Scientist: The target is a STAS/SEC14 domain-containing protein from Pseudomonadota: MDYQLTLVEKPGYLHAIATGSNSRETVALYLMQGLKECEARGCRRVLIESRLEGPRLPPWDTFEIASWHARLDQGIFDAIAYVDAKAPADMLDFVENVTSSRGLPLRVFPSAAAAEQWLASTLDEANAPPAMTGQNA

The starting design is an 85-residue minibinder: NYPKNVTFTMNEKSTSPIALETKAAVKKFNEESGNKGSEAYREFLKEELKEIKADIEKKAGELSPERVEKLRAEYRRKKAEYDSL

In silico complex, binder last:
């Protein structure tokens, strides 16, 4: 099955965009390719954006792929933002729960804009002065 | 040095080192998963059901009736999914 993976270098993170057909095979391939490309570039902060077309994976395929990457990605990333505007919110929540409960620094977002805002804020937080007030962002 | 913006096409004919490594890793993942994907998920649901049941039994006197009913509804939904697998 065919897909394309576009990598865009951004200040402070790599933006990886998958296009093509959504299937267990293409999802497993593009995530693994994305991991290997990040490793080759020394990128520890990534925005993964699926623009794959077609039905989203059933829960058991989603569980297996998320569990697989939670094991593989340990210690590789400081931040992972995941975007799939076609995914139901409960599927995205499930992905985050499976990966975060296993220690992966992953957050899900309904849009690339929201993901980019989060990635920028975590970089700014690392540079922020100590003793910030009790406001929440 | 890598290009700042690059697009890779992945298909059966792709033979770059990363493409070959990617295909090999996914092939191994598929062989290890085989037809066991739903079994692993089913075991995950089984453990979730145990946790929800334990929460209900431990915490029913501490939680509002609304909160207890939310836990029971979650249990029923997940039990139905578990039984369907």
């Amino acid at each position: 099955m065919d897909y394309q993976l576009t990598l865009v270098e951004k200040p402070g993170y790599l933006h990886a965009i998958a296009t093509g057909s959504n299937s267990r095979e293409t999802v497993a391939l593009y995530l693994m390719q994305g991991l290997k490309e990040c490793e080759a570039r020394g990128c520890r902060r990534v925005l993964i954006e699926s623009r794959l077309e077609g039905p989203r994976l059933p829960p058991w395929d989603t569980f297996e792929i998320a569990s697989w990457h939670a094991r593989l990605d340990q210690g590789i990333f400081d931040a992972i933002a995941y975007v799939d505007a076609k995914a139901p919110a409960d599927m995205l929540d499930f992905v985050e729960n499976v990966t975060s409960s296993r220690g992966l620094p992953l957050r899900v977002f309904p849009s690339a804009a929201a993901a980019e805002q989060w990635l920028a804020s975590t970089l700014d937080e690392a540079n922020a002065p100590p003793a910030m007030t009790g406001q929440n962002a | 040095n890598y290009p700042k913006n690059v697009t890779f096409t992945m298909n059966e004919k792709s033979t770059s080192p990363i493409a070959l490594e990617t295909k090999a890793a996914v092939k191994k993942f598929n062989e290890e998963s085989g037809n066991k994907g739903s079994e692993a998920y089913r075991e995950f649901l089984k453990e979730e059901l145990k946790e929800i049941k334990a929460d209900i039994e431990k915490k029913a006197g501490e939680l509002s009736p609304e909160r207890v009913e939310k836990l029971r509804a979650e249990y029923r939904r997940k039990k139905a999914e578990y039984d369907s697998l």

Where do they meet?

Colleague: Every structure and outcome here is computed rather than measured. The binder's first strand pairs with the target's edge strand at Y3, L5 and L7. Its first helix lies across target L29, M32, K36 and W68, and its second reaches target P59, W60, F63 and F94.

Scientist: With that design as the template, what does the binder variant F8Q/F44I do?

Colleague: It ranks worse. Strand residue F8 rests against target L7 and E37. Glutamine keeps the backbone pairing and hydrogen-bonds to target Q33 and E37, but gives up L7. In helix 2, I44 keeps target F63 and loses F94. Either loss of nonpolar contact could be responsible.

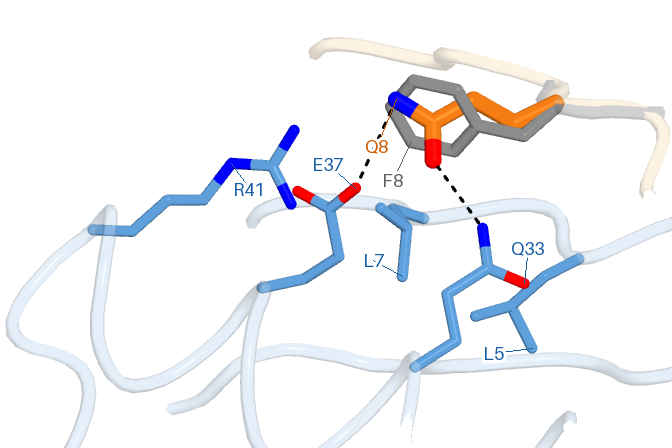
F8Q near target L5, L7, Q33 and E37, with the old side chain gray, the new one orange and target residues blue. Only one of the repeated predictions is pictured each time, with dashes for its possible hydrogen bonds; the text goes by what most predictions agree on, which may be fewer bonds.

Scientist: What about K4D, in the loop before the strand?

Colleague: It ranks about the same, although the backbone hydrogen bond to target E9 fades to a glancing contact. That bond seems dispensable.

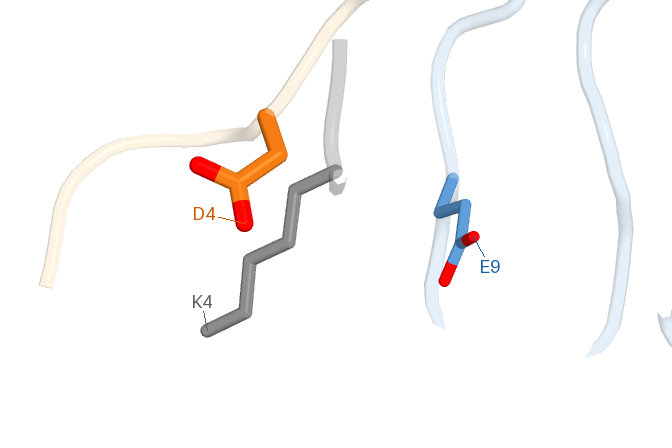
K4D beside target E9.

Scientist: And T22Q, in helix 1?

Colleague: By the model, it is far less likely to bind. T22 nestles among target L29, M32 and Q33, and with glutamine the binder cannot be placed reliably. A longer polar side chain may suit that largely nonpolar spot poorly.

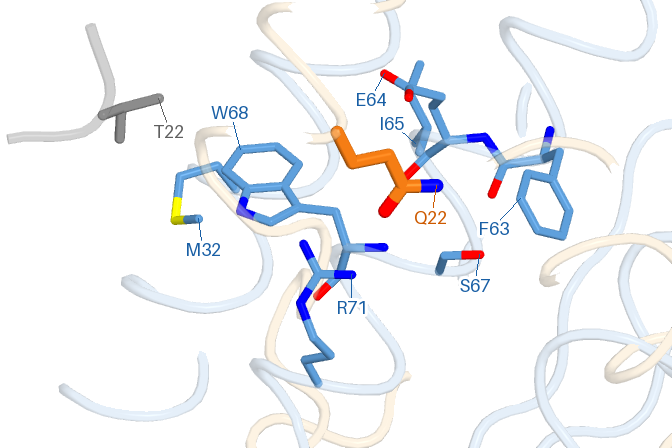
T22Q overlaid on the template's pose, with target M32, I65 and W68 among the residues drawn.

Scientist: How does F8K fare?

Colleague: It ranks far worse. Lysine forms a salt bridge with target E37, but loses the contact with L7 and the backbone bond to L5. The binder shifts, and its K4 and V6 lose their backbone bonds too. The ring probably helps hold the paired strands in place.

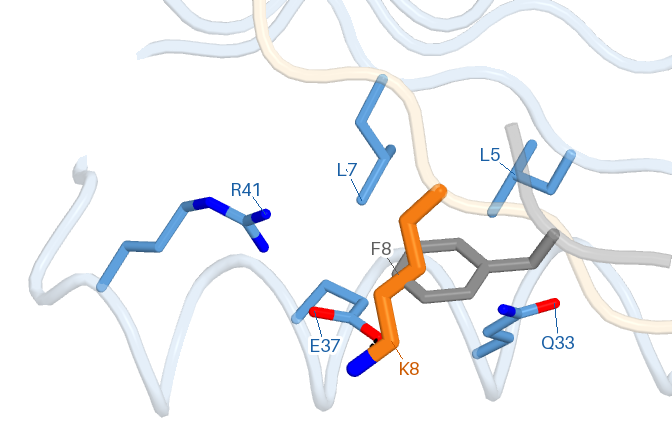
F8K near target L5, L7 and E37.

Scientist: Back at position 4, what about K4L?

Colleague: The score is essentially level. Leucine keeps the backbone bond to target E9, so the lysine side chain appears to add little.

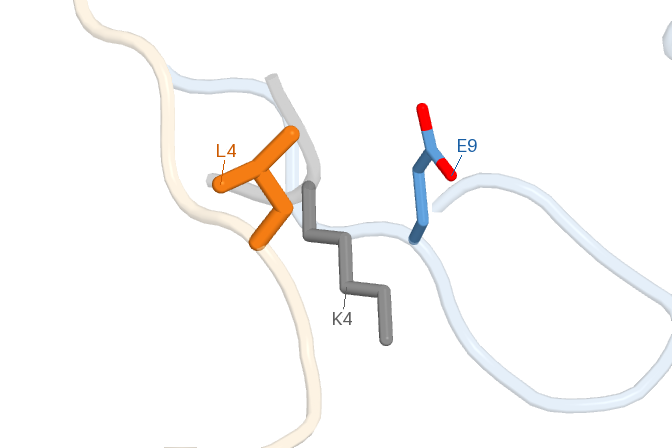
K4L beside target E9.

Scientist: What comes of T22Y/S38L?

Colleague: The pair is inferior by the score. Y22 trades target L29 for K36, while binder I18 and E21 lose their packing against K36. Loop residue 38, previously without a lasting contact, reaches target W60 as leucine. Tyrosine may be too bulky, but the two mutations cannot be judged separately.

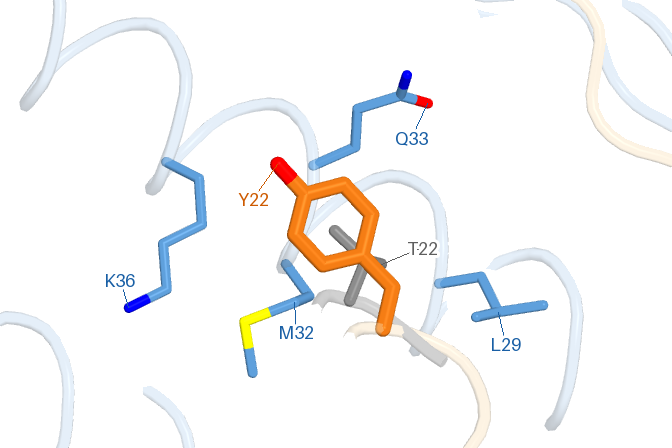
T22Y among target L29, M32, Q33 and K36.

Scientist: And E81L, in helix 3?

Colleague: It is expected neither to help nor to hurt. Glutamate only grazes target P59, whereas leucine leans on W60, without evident benefit.

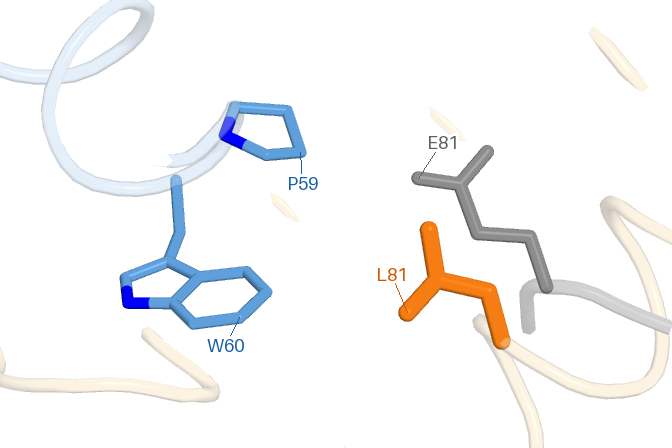
E81L near target P59 and W60.

Scientist: What about L85F, at the binder's end?

Colleague: The ranking hardly moves. Leucine has no consistent partner, and phenylalanine reaches target W60, but binder S33 loses its hydrogen bond to target R24. The changes may offset each other.

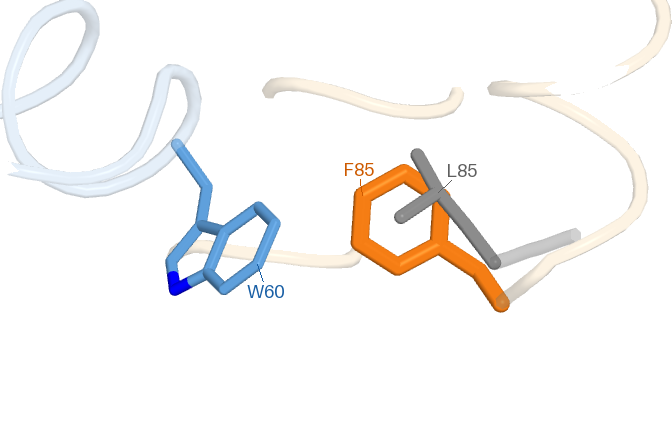
L85F beside target W60.

Scientist: How does T22L compare?

Colleague: It is about as likely to bind, by the model. Leucine keeps target M32 and Q33 and loses L29. Binder I18 and E21 lose their packing against target K36, as with T22Y/S38L, so that loss alone hardly explains the earlier drop. A medium nonpolar side chain seems acceptable here.

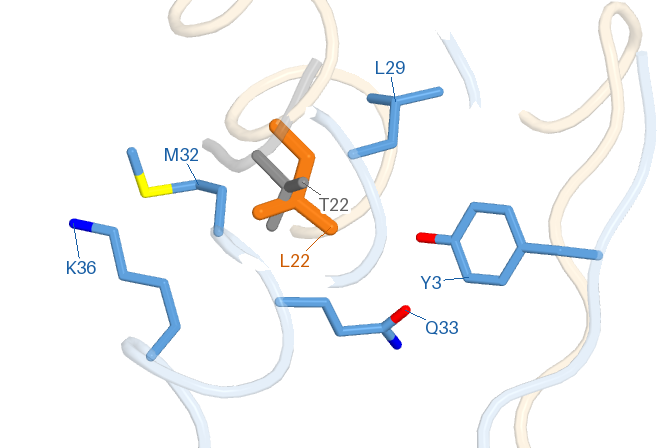
T22L among target L29, M32, Q33 and K36.

Scientist: What does Y2S/N30L do?

Colleague: It is expected to hurt badly, and no trustworthy arrangement of the complex emerges. In the template, binder Y2 in the opening loop has no stable partner, and N30 in helix 1 only brushes target R24. Those contacts do not explain the result.

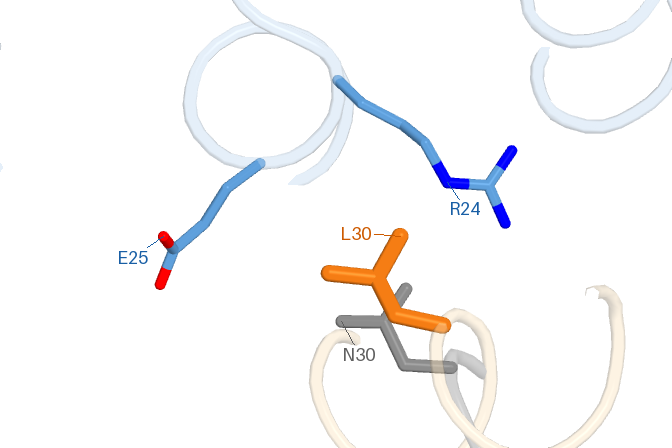
N30L near target R24 and E25.

Scientist: And F44L?

Colleague: It ranks level with the template. Leucine still touches target F63 and F94, so an aromatic ring seems unnecessary here.

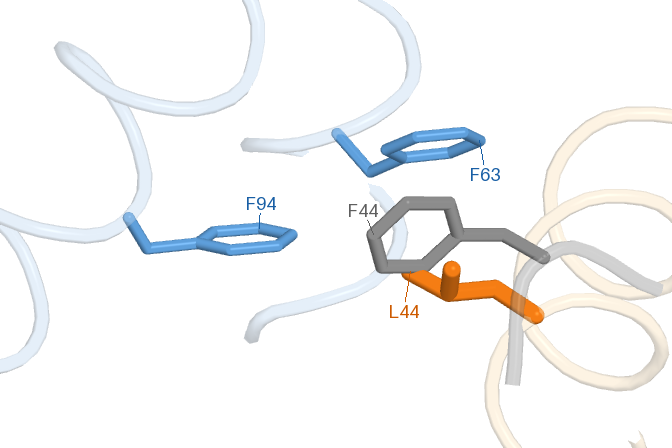
F44L beside target F63 and F94.

Scientist: Further along helix 2, what about E48F?

Colleague: This variant ranks better and becomes the template. Glutamate has no regular partner, whereas phenylalanine lies against target P59 and F94. Binder F44 also gains target P59 and W60, while binder Y41 loses P59, F63 and F94. A ring plausibly suits this hydrophobic patch better than a charge.

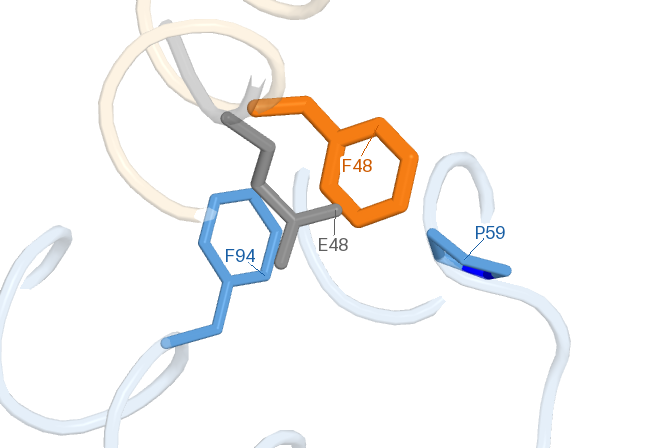
E48F near target P59 and F94, with the old binder overlaid on the new pose.

Scientist: What happens with E21L/F29Q, both in helix 1?

Colleague: The pair is far inferior by the score, and the binder's placement becomes uncertain. It removes E21's salt bridge to target K36 and the F29 ring, which sits among target R24, E64, I65 and W68. Either could be crucial.

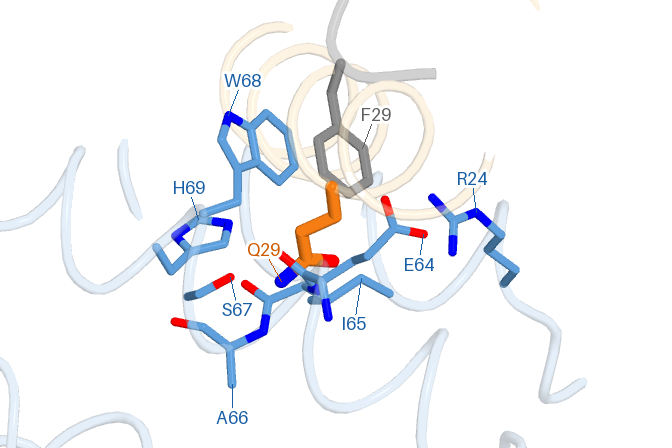
F29Q overlaid on the template's pose, near target R24, E64, I65 and W68.

Scientist: And E43D, in helix 2?

Colleague: It makes no clear difference to the ranking. The shorter aspartate largely withdraws from target F63, suggesting that glutamate's contact there matters little.

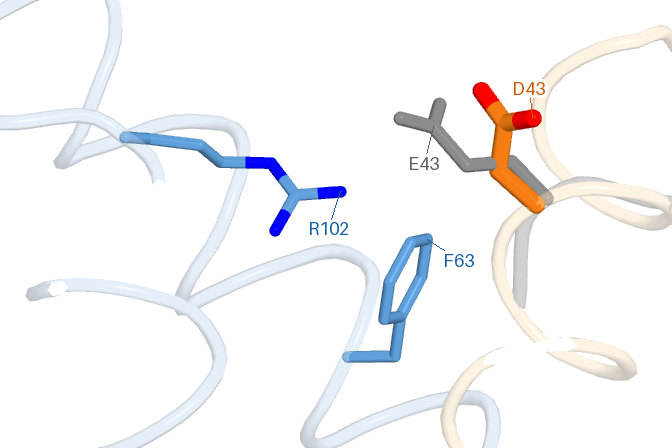
E43D near target F63 and R102.

Scientist: How about K23Y, in helix 1?

Colleague: It is more likely to bind, by the model, and joins E48F in the template. Lysine just skims target L29, while tyrosine settles against it, probably covering more nonpolar surface. Binder M10 also gains target Q33, and the hydrogen bond to target E64 passes from binder G34 to S33.

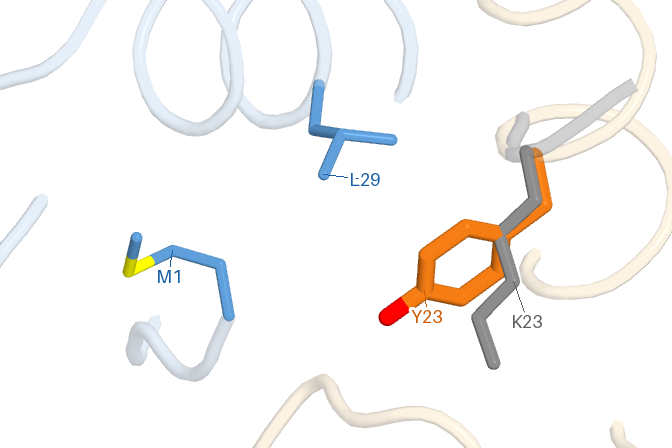
K23Y near target M1 and L29.

Scientist: What of N5I/F44R?

Colleague: It is superior by the score, so both mutations enter the template. On the strand, I5 touches target V8 as asparagine did, and isoleucine generally favors strands. Binder F44, by now against target W60, F63, E64 and S67, gives way to an arginine that forms a salt bridge with E64. Both changes are plausible contributors, but neither is tested alone.

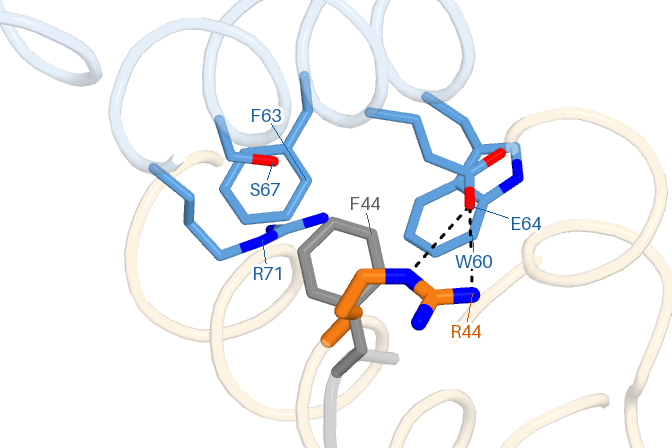
F44R near target W60, F63, E64 and S67.

Scientist: And I52L, in helix 2?

Colleague: The variant ranks much like the template. Its contact moves from target F94 to P59, exchanging one nonpolar partner for another.

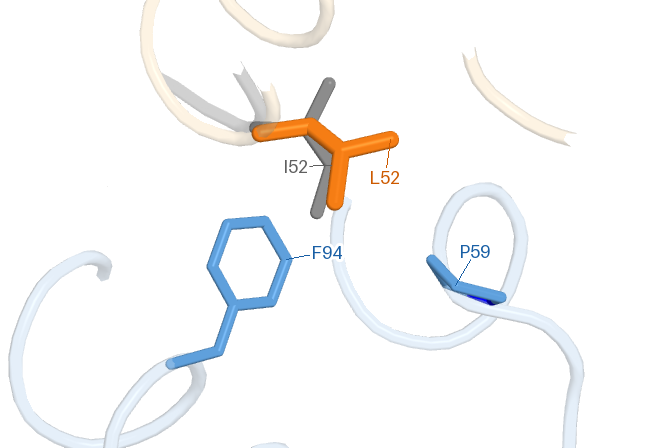
I52L near target P59 and F94.

Scientist: What does the reversal F48E do?

Colleague: It is expected to hurt greatly. F48 spans target P59, W60, F63 and F94, whereas glutamate scarcely reaches W60. Binder R44 and S33 also lose their bonds to target E64, and binder L45 leaves W60. The ring appears to anchor this whole region.

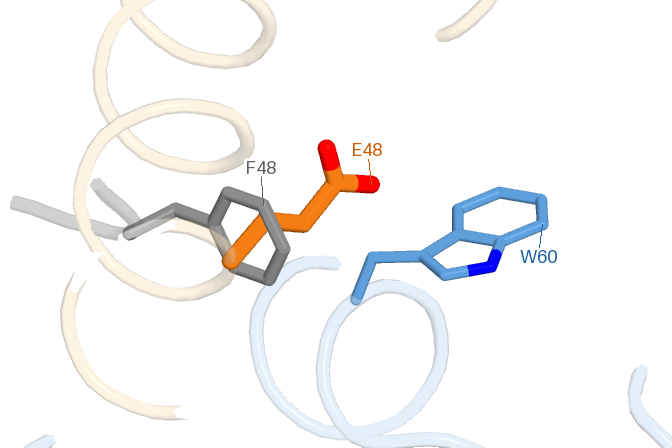
F48E beside target W60, with the old binder overlaid on the new pose.

Scientist: And L71I, in helix 3?

Colleague: Little changes in the score. Leucine lightly touches target P59, D90 and M91, and isoleucine only D90, so the position looks peripheral.

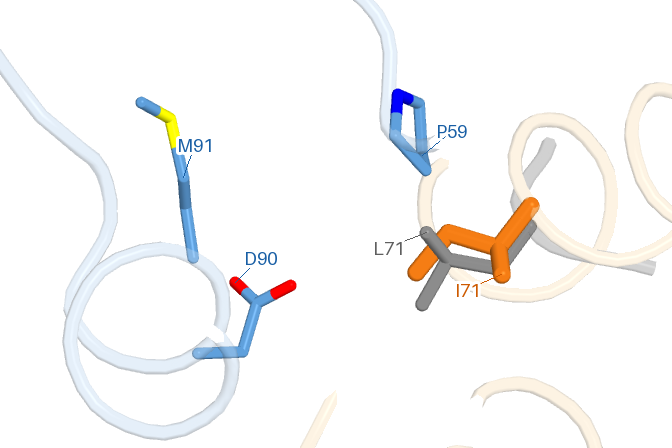
L71I near target P59, D90 and M91.

Scientist: Which design is best overall?

Colleague: The template carrying N5I/K23Y/F44R/E48F, which ranks far better than the start and has a confidently predicted interface: NYPKIVTFTMNEKSTSPIALETYAAVKKFNEESGNKGSEAYRERLKEFLKEIKADIEKKAGELSPERVEKLRAEYRRKKAEYDSL

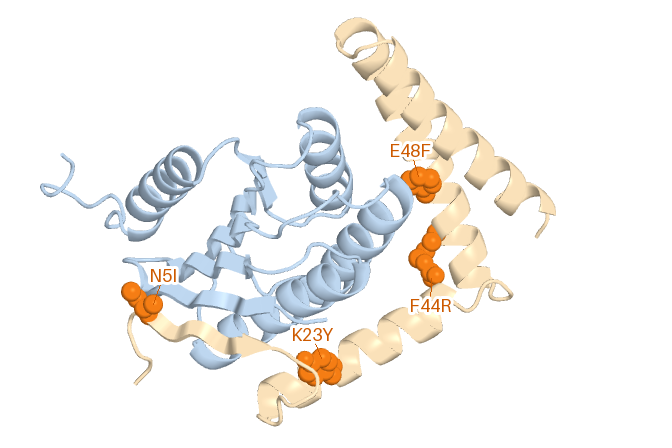
The final complex, with the target pale blue, the binder pale orange and side chains that differ from the start as orange spheres.

Scientist: So what does this target want from a binder?

Colleague: The predictions favor a strand paired with the target's edge, with binder F8 against target L7. In helix 1, they favor threonine or leucine at 22 and tyrosine at 23, against target L29. Binder E21 and F29 are worth keeping, as are Y2 and N30, though each pair is tested only jointly.

In helix 2, the best-supported anchor is phenylalanine at 48, over target P59, W60, F63 and F94. Arginine at 44, facing target E64, is favored together with isoleucine at 5. The final model also has salt bridges from binder E47 and E51 to target R102, and from binder K59 and R67 to target D93 and D90, none tested by mutation.

The predictions argue against lysine at 8, glutamine at 22 and glutamate at 48, where polar groups meet largely nonpolar surfaces. Reaching target W60 from binder position 81 or 85 brings no clear gain.